# Reading a nanobody interface, substitution by substitution

The surface this nanobody covers is made mostly of loops, where prolines, phenylalanines and an isoleucine lie among charged side chains. It belongs to a gamma-glutamylcyclotransferase family protein from Hyphomicrobiales.

Target sequence: MDENLFVFGTLKRGFPLHARGLSGARFLGAYKTRQRLPMLVAGPRFAPMMFNEPGTGYQVLGELYSVDAKRLAKLDRLESIGKPGNLRECVSVEPIEGGQPLLALAYFKARHLAEPVHTGYLDRYVDRRFIPFETE

Starting nanobody: QLQLVETGGGLVKPGGSLRLSCVVSGFTSDDYFDAWVRQAPGKELEWVSSIRSKDGKTYYEDSVKGRFTISTDNAKNTLYLQMSSLKPEDTAVYYCAREDDDDFGGVYWGQGTQVTVSS

The predicted pose of the binder on its target:
């Protein structure tokens, strides 16, 4: 069964983890979260982090993909699922251009991982400082 | 389990230099990311510099570029921060941190070392 995955950070097209995580996955369009969510850049590697705390921040802009179970397992490893504070949870999203909302999976972080903080809250991740462990 | 211990802080006059050391002990993978992060009195943590183990590439916060140099000595499992042209605004507790790329890739922090830049 394929799942809808909303990505807002390093997995987006043109960002460092896209090829590793989503190469060959079906792109479904540009989407935004229906609720305001806090999203910022933090940590020693300048990672985009979104917190599942609806009502603060902005509607976060991103991309929606259809992923199968094997790809989702690989994405979970890339997003450190299983390590404390790294979560995959549902989020309501809607097309940026308008249209029917849907539920999608997204990757969230716990607040304590956001040290140090590099930005205020953002509606769109465009920061290019993210440092992967692997070279390209 | 990793332990990180910083040394080399102290009192220095503006324009002076210090070298901070961070000795890492315990087991680690070959792939890790080392950083220096500082906290000035009453302020939040601020990233200073990083080095990636895989290729040795270095990264610096804009206000320290040209004044600070991060490096490692892998034989001694030690991370360094050479600080020169120090300014009063560099006064802070300096922490080293390592993010390990193994299955439990947590971030490990040292205890911090105080740097005070004062005339």
């Amino acid at each position: 069964m394929d799942e809808n995955l909303f990505v807002f950070g390093t997995l987006k097209r043109g960002f460092p983890l896209h090829a590793r995580g989503l190469s060959g996955a079906r792109f479904l369009g540009a989407y935004k979260t229906r609720q305001r969510l806090p999203m910022l850049v933090a940590g020693p590697r300048f990672a985009p982090m979104m917190f599942n705390e609806p009502g603060t921040g902005y509607q976060v802009l991103g991309e929606l993909y259809s992923v199968d179970a094997k790809r989702l397992a690989k994405l979970d490893r890339l997003e450190s699922i299983g390590k404390p504070g790294n979560l995959r949870e549902c989020v309501s999203v809607e097309p940026i251009e308008g249209g029917q909302p849907l539920l999608a999976l997204a990757y969230f972080k716990a607040r304590h991982l956001a040290e140090p903080v590099h930005t205020g809250y953002l509606d769109r991740y465009v920061d290019r400082r993210f440092i992967p462990f692997e070279t390209e | 389990q990793l332990q990180l211990v910083e040394t080399g802080g102290g009192l220095v006059k503006p324009g002076g230099s210090l070298r901070l050391s961070c000795v890492v002990s315990g087991f680690t993978s070959d792939d890790y990311f080392d950083a220096w992060v500082r906290q000035a009195p009453g302020k939040e943590l601020e990233w200073v510099s990083s080095i990636r183990s895989k290729d040795g590439k270095t990264y610096y916060e804009d206000s320290v570029k040209g004044r600070f140099t991060i490096s490692t000595d892998n034989a001694k499992n030690t991370l360094y921060l050479q600080m020169s042209s120090l300014k009063p605004e560099d006064t802070a507790v300096y922490y080293c941190a390592r993010e390990d790329d193994d299955d439990f890739g947590g971030v490990y922090w040292g205890q911090g070392t105080q740097v005070t830049v004062s005339s």

Residues are numbered sequentially along each chain, not by an antibody scheme. Each step is compared with the baseline, the best design up to that point. Every structure and outcome here reflects how a prediction model sees the interface, and none comes from an experiment.

## 1. F104D

What happens when F104D trades an aromatic ring in the binder's CDR3 loop for a small acid?

Prediction: The substitution is predicted to be helpful, and it joins the baseline. F104 only grazes target K83, and D104 has no lasting partner. Removing a poorly buried hydrophobic ring may be the benefit, since no new contact explains it.

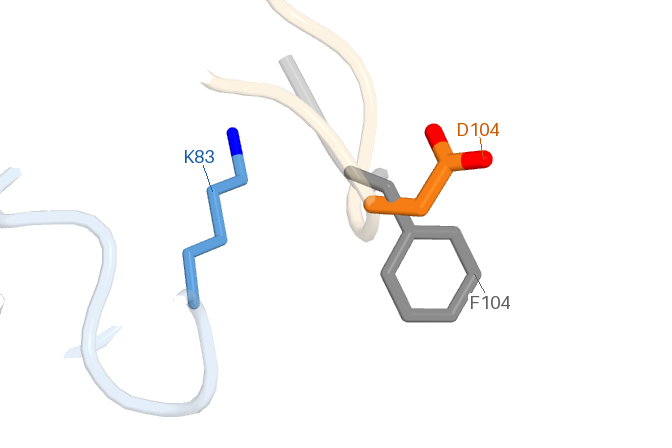
F104D beside target K83, with the old side chain gray, the new one orange and the target blue. Each close-up shows one of several predicted models, with close polar atoms joined by dashes; the text follows the consensus of the predictions, so the two can differ.

## 2. D101Q

How does the binder respond to D101Q, which turns a CDR3 acid into a longer, neutral amide?

Prediction: Predicted affinity decreases sharply. D101 rests against target F133, close to the like charge of target E134. Removing that repulsion sounds attractive, yet the variant cannot be placed confidently on the target, and the old contacts do not say why.

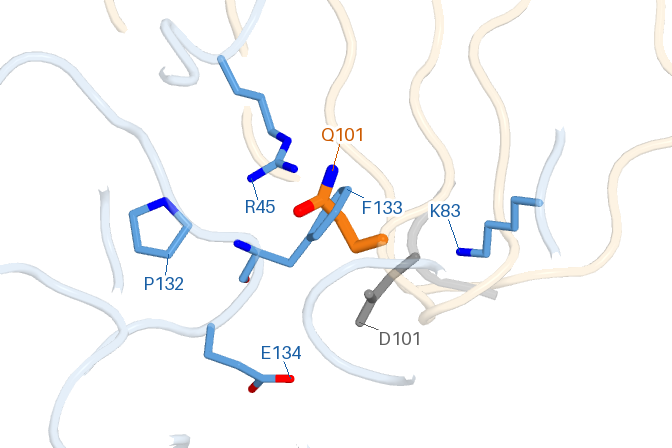
D101Q overlaid on the earlier pose, near target R45, F133 and E134.

## 3. K54N/G105S

What follows from K54N/G105S, which puts small polar residues in CDR2 and CDR3?

Prediction: The pair is predicted to be very harmful, and no reliable binding mode emerges. In the baseline, K54 forms a salt bridge with target E134 and lies against target T135, while G105 skims target K83. Losing the positive charge is a plausible cause, but the two effects cannot be separated.

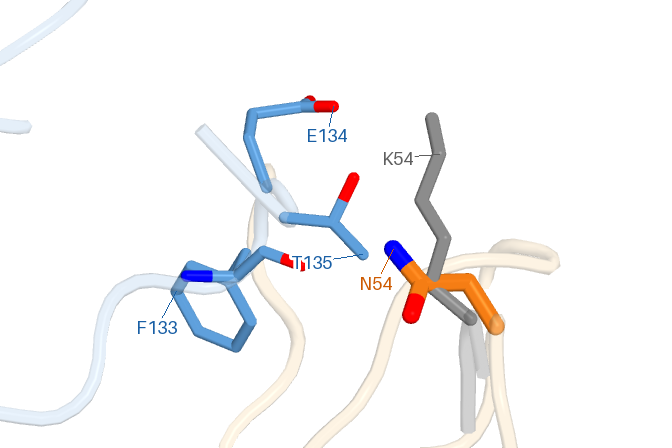
K54N overlaid on the earlier pose, with target F133, E134 and T135.

## 4. D100I/D101Q

What if two neighboring CDR3 acids change together, as D100I/D101Q?

Prediction: Predicted affinity increases, and both substitutions are carried forward. Q101 keeps the packing against target F133 and hydrogen-bonds to target E134, where aspartate faced a like charge. I100 only brushes F133, but the binder's D103 gains a backbone hydrogen bond to target K83.

This variant differs from that of step 2 only by D100I, so the glutamine's effect depends on its neighbor. Isoleucine may help the loop adopt a shape that suits Q101.

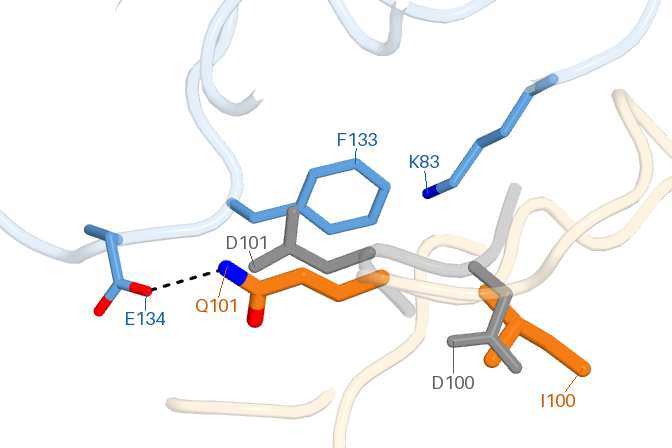
D100I/D101Q with target K83, F133 and E134.

## 5. S50E

How does S50E, a longer and negatively charged side chain in CDR2, fare?

Prediction: A large decrease in predicted affinity follows. S50 makes only glancing contact with target P44, and the variant's placement is uncertain. Glutamate may be too big or too charged for the space beside that nonpolar ring.

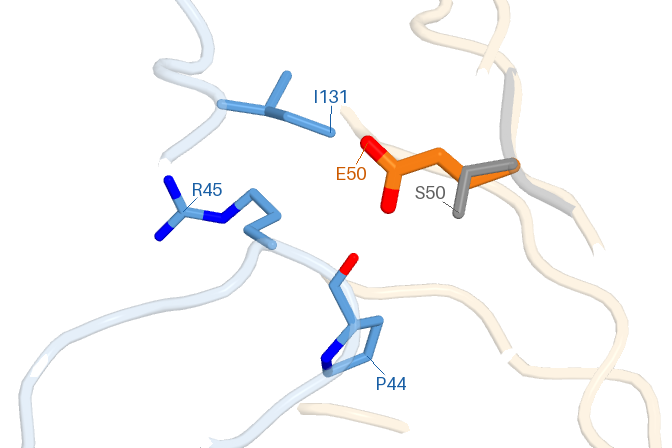
S50E overlaid on the earlier pose, near target P44, R45 and I131.

## 6. D104I/G105D

What does D104I/G105D do by shifting a CDR3 acid one place along and putting isoleucine where it was?

Prediction: Predicted affinity decreases. Both positions stay at the fringe of the interface: I104 grazes target G82 as well as K83 and P84, and position 105 exchanges a faint touch on K83 for one on P84. An exposed hydrophobic residue at 104 would fit the reading of step 1, though D105 may also contribute.

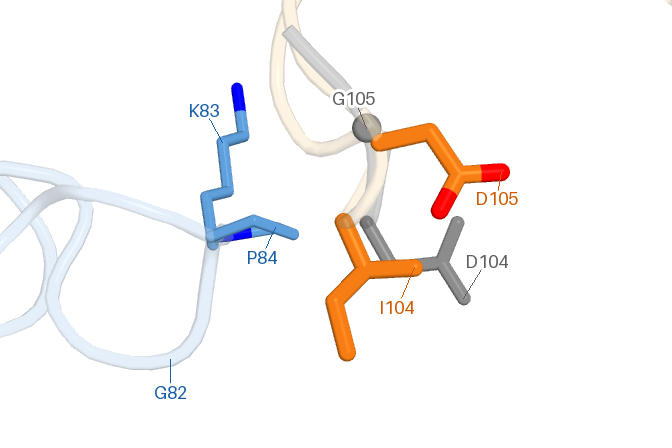
D104I/G105D with target G82, K83 and P84.

## 7. E99L/D102E

What is the effect of E99L/D102E, which makes one CDR3 acid hydrophobic and lengthens another?

Prediction: Together they are predicted to be strongly harmful. L99 fits against target P44, R45 and F133, but cannot form E99's salt bridge with R45. E102 gains a backbone hydrogen bond to target K83 as the binder's D103 loses its own.

CDR2 contacts shift too: K54 and D55 leave target T135, and D55 approaches the like charge of target E134. The lost salt bridge is a likely cost, though it is one change among several.

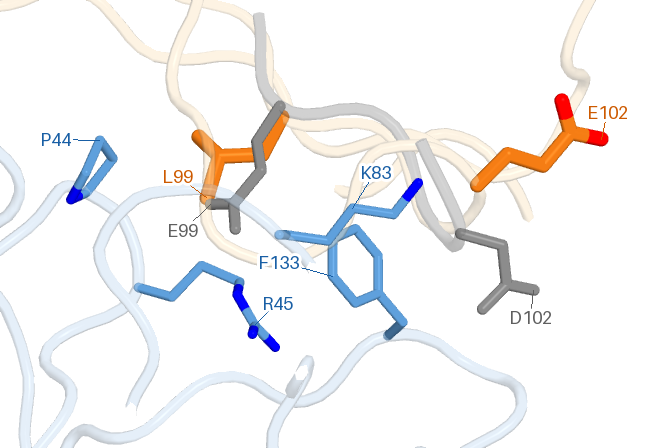
E99L/D102E with target P44, R45, K83 and F133.

## 8. F33Y

What difference does F33Y make by adding a hydroxyl to a CDR1 ring?

Prediction: Predicted affinity decreases steeply. F33 nestles among target P44, R45, I131 and F133, bridging two separate stretches of the chain. With tyrosine, the model finds no convincing arrangement, perhaps because the hydroxyl lacks room or a hydrogen-bonding partner.

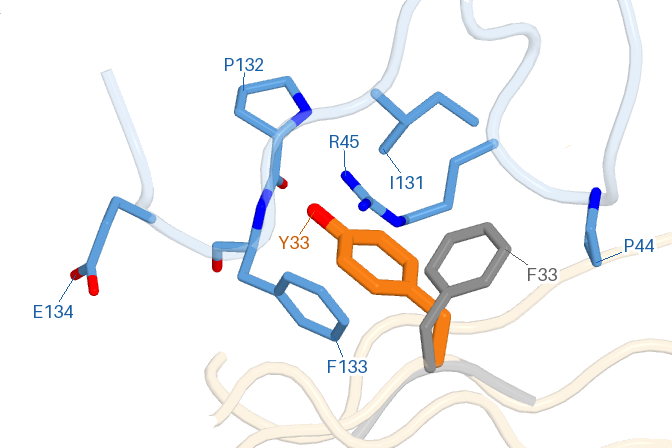
F33Y overlaid on the earlier pose, among target P44, R45, I131 and F133.

## 9. F33Q

How does a flexible, polar side chain do at the same position, in F33Q?

Prediction: This too is predicted to be very harmful, and the complex is left unresolved. Glutamine probably cannot replace the broad nonpolar face that F33 offers to target P44, I131 and F133.

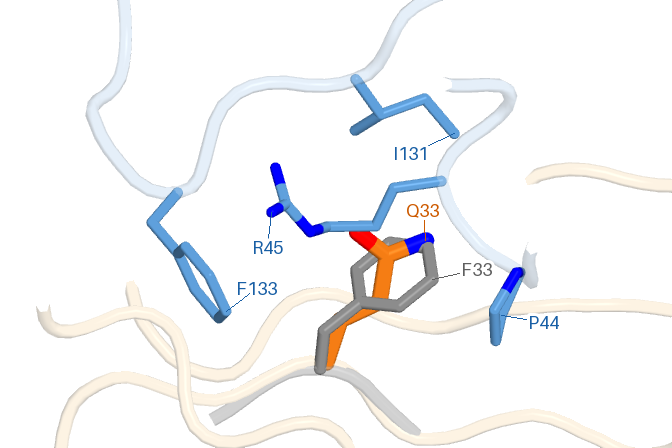
F33Q overlaid on the earlier pose, with target P44, R45, I131 and F133.

## 10. F33L/D55W

What about F33L/D55W, which keeps position 33 hydrophobic and adds a large ring to CDR2?

Prediction: Expected affinity decreases greatly, with no dependable structure to inspect. Leucine may underfill the space F33 occupies, and tryptophan may not fit where D55 meets target T135. Either or both could be responsible.

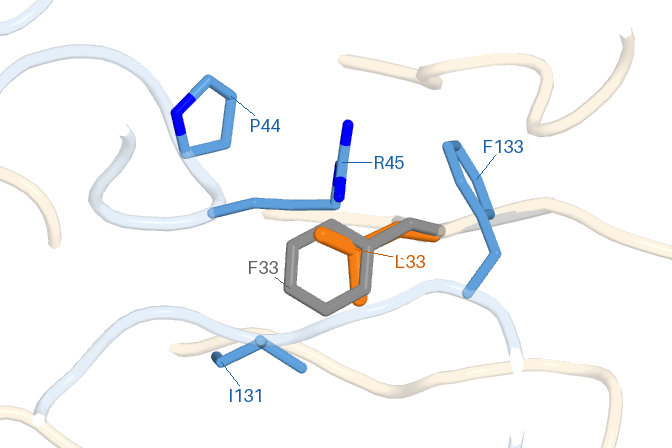
F33L overlaid on the earlier pose, facing target P44, R45, I131 and F133.

## 11. Y59L

What happens when Y59L replaces a CDR2 aromatic with a branched side chain?

Prediction: The substitution is predicted to be highly harmful. Y59 lies against target I131, and the model cannot settle on a position for the variant. Leucine is hydrophobic too, but may lack the reach or flat surface this contact needs.

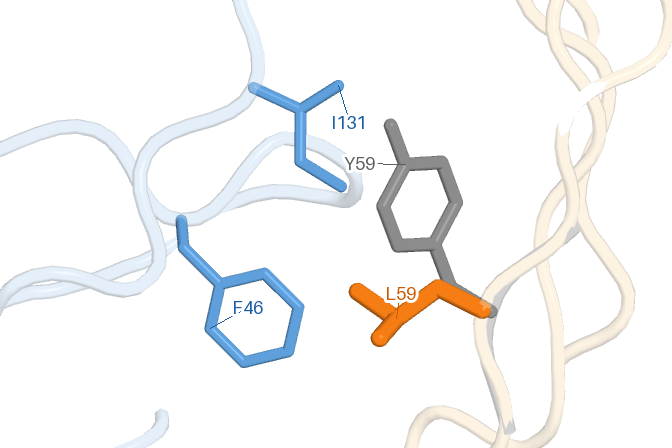
Y59L overlaid on the earlier pose, beside target F46 and I131.

## 12. R52F/D104L

How does R52F/D104L fare, exchanging charges in CDR2 and CDR3 for hydrophobic groups?

Prediction: Predicted affinity decreases by a wide margin, and the docking becomes uncertain. R52 leans on target I131 and F133 and hydrogen-bonds to the backbone of target P132, a bond that a phenyl ring cannot make. D104 hardly reaches target K83 and P84, so R52F looks the likelier cause, although it is not tested alone.

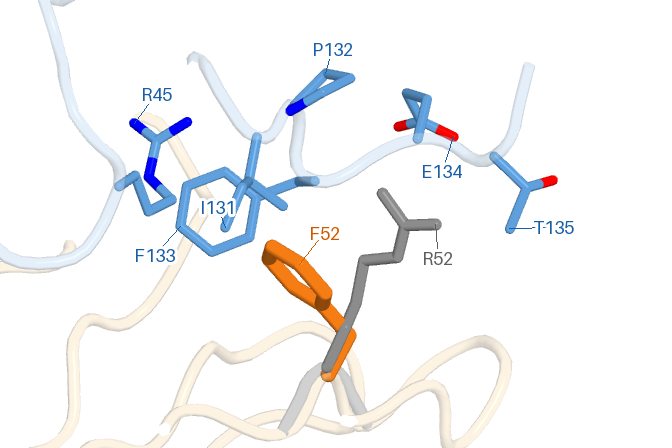
R52F overlaid on the earlier pose, along target I131 to T135.

## 13. Q101Y

What does Q101Y do by placing an aromatic ring in CDR3?

Prediction: It is predicted to be very harmful. In the baseline, Q101 touches target F133 and hydrogen-bonds to target E134. Tyrosine could in principle do both, but no trustworthy complex appears, suggesting that the rigid ring fits poorly.

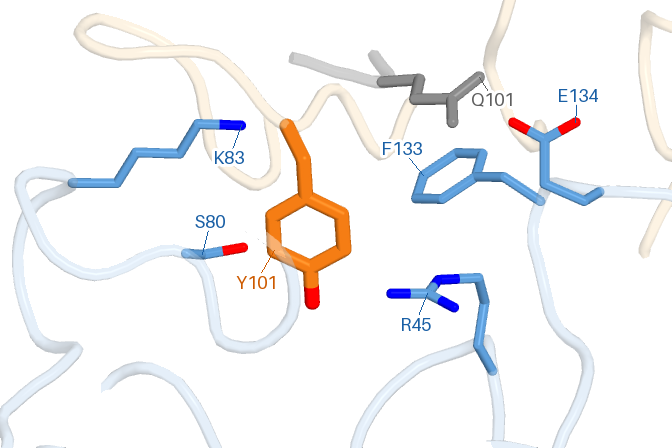
Q101Y overlaid on the earlier pose, near target R45, K83, F133 and E134.

## 14. Y59I/Q101W

What results from Y59I/Q101W, which removes an aromatic residue from CDR2 and adds one to CDR3?

Prediction: Modelled affinity decreases sharply, and the binder has no well-defined placement. The pair alters both the Y59 contact with target I131 and the Q101 contacts with target F133 and E134. Steps 11 and 13 suggest that each substitution could carry a cost.

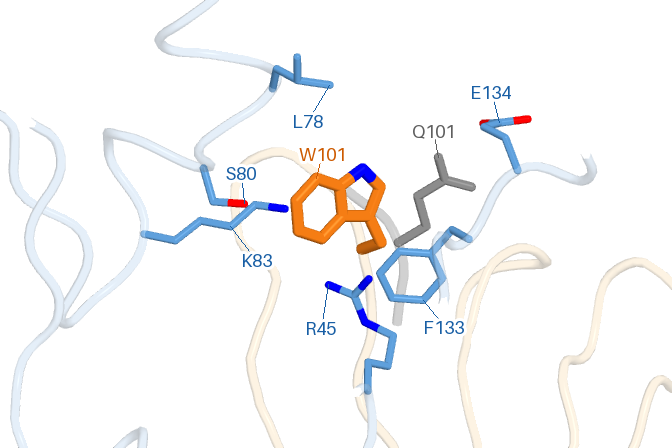
Q101W overlaid on the earlier pose, near target R45, K83, F133 and E134.

## 15. G105W

What happens when G105W swaps the smallest residue for the largest in CDR3?

Prediction: Predicted affinity increases greatly, and W105 enters the baseline. Glycine scarcely meets target K83, whereas tryptophan spreads across target S80, K83, N86 and L113, reaching loop, strand and helix. Covering this extra surface probably explains the gain. Elsewhere, the binder's A35 takes over from its V107 in touching target P44.

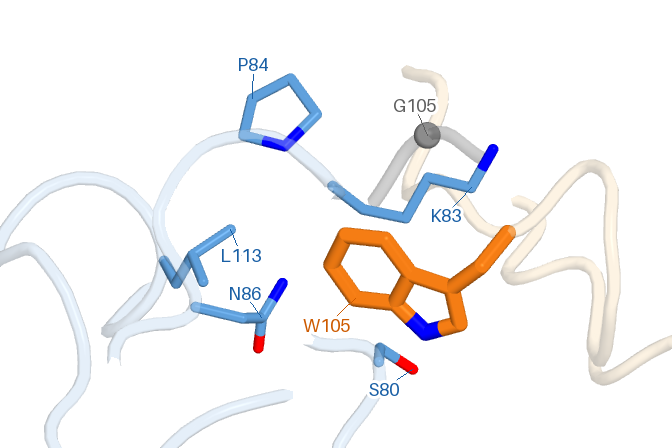
G105W, with the old binder laid onto the new pose, among target S80, K83, P84, N86 and L113.

## 16. R52K/E99F

How does the binder take R52K/E99F, which retains a positive charge in CDR2 and makes a CDR3 acid aromatic?

Prediction: The combination is predicted to be severely harmful and yields no credible binding mode. Phenylalanine cannot keep E99's salt bridge with target R45, and the shorter lysine may miss R52's hydrogen bond to the backbone of target P132. Their shares of the loss are unknown.

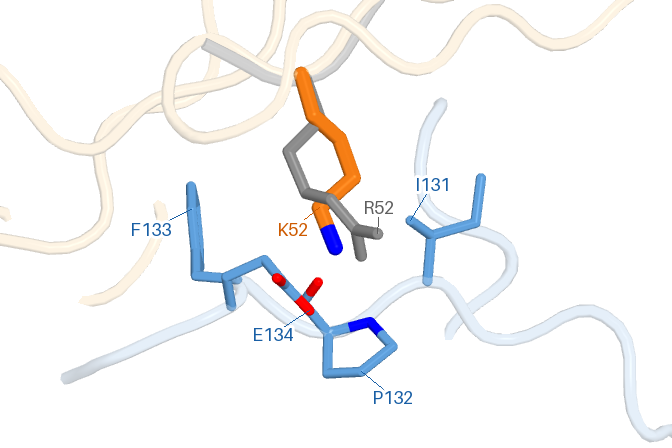
R52K overlaid on the earlier pose, along target I131, P132, F133 and E134.

## 17. R52Y/W105Q

What does R52Y/W105Q bring, with tyrosine in CDR2 and glutamine in CDR3?

Prediction: There is a large decrease in predicted affinity. Y52 still touches target F133 and adds contact with target E134, bonding to that residue's backbone in place of P132's. Q105 holds none of the tryptophan's contacts. The binder also loses A35's packing against target P44 and D103's backbone hydrogen bond to target K83. Step 15 suggests that removing W105 matters, but R52Y may add to the cost.

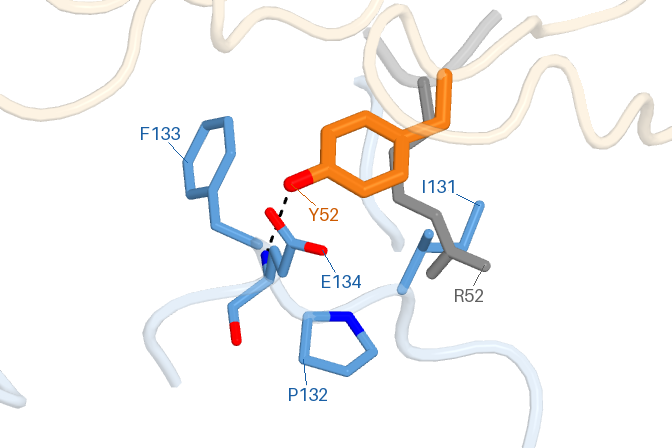
R52Y with target I131, P132, F133 and E134.

## The best design

The best design is the one from step 15, carrying F104D, D100I/D101Q and G105W. Its predicted affinity is far above that of the start, and its interface is modelled with confidence.

Final nanobody: QLQLVETGGGLVKPGGSLRLSCVVSGFTSDDYFDAWVRQAPGKELEWVSSIRSKDGKTYYEDSVKGRFTISTDNAKNTLYLQMSSLKPEDTAVYYCAREIQDDDWGVYWGQGTQVTVSS

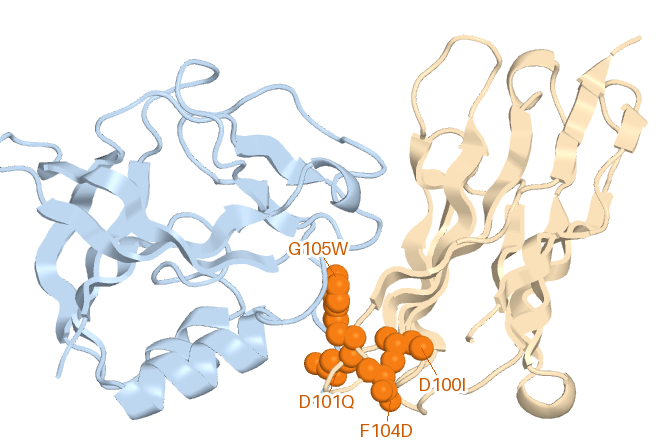
The whole final complex, with the target pale blue, the binder pale orange and the side chains that differ from the start as orange spheres.

## What this target wants from a binder

The predictions favor phenylalanine at binder position 33, between target P44, R45, I131 and F133, and tyrosine at 59 against I131. Around these they favor polar residues with specific partners: E99 for a salt bridge with target R45, R52 for the backbone of target P132, and K54 near target E134 and T135. The case for these three is less direct, because each changes only alongside another substitution.

In CDR3, they favor tryptophan at 105 to cover target S80, K83, N86 and L113, and aspartate over a hydrophobic residue at the peripheral position 104. Glutamine at 101 is favored when paired with I100. It still lies against target F133 in the final model, although its hydrogen bond to target E134 no longer appears.

The binder's framework also carries part of the interface: V37, L45 and W109 cover the target's E115 and P116, while W47 meets target F46 and H118. No step varies these positions.

The predictions disfavor a hydroxyl or amide at binder position 33, glutamate at 50, branched aliphatic residues at 59 and aromatic rings at 101. Overall, they favor keeping the fit around target R45 and F133 intact while extending the contact surface beside target K83.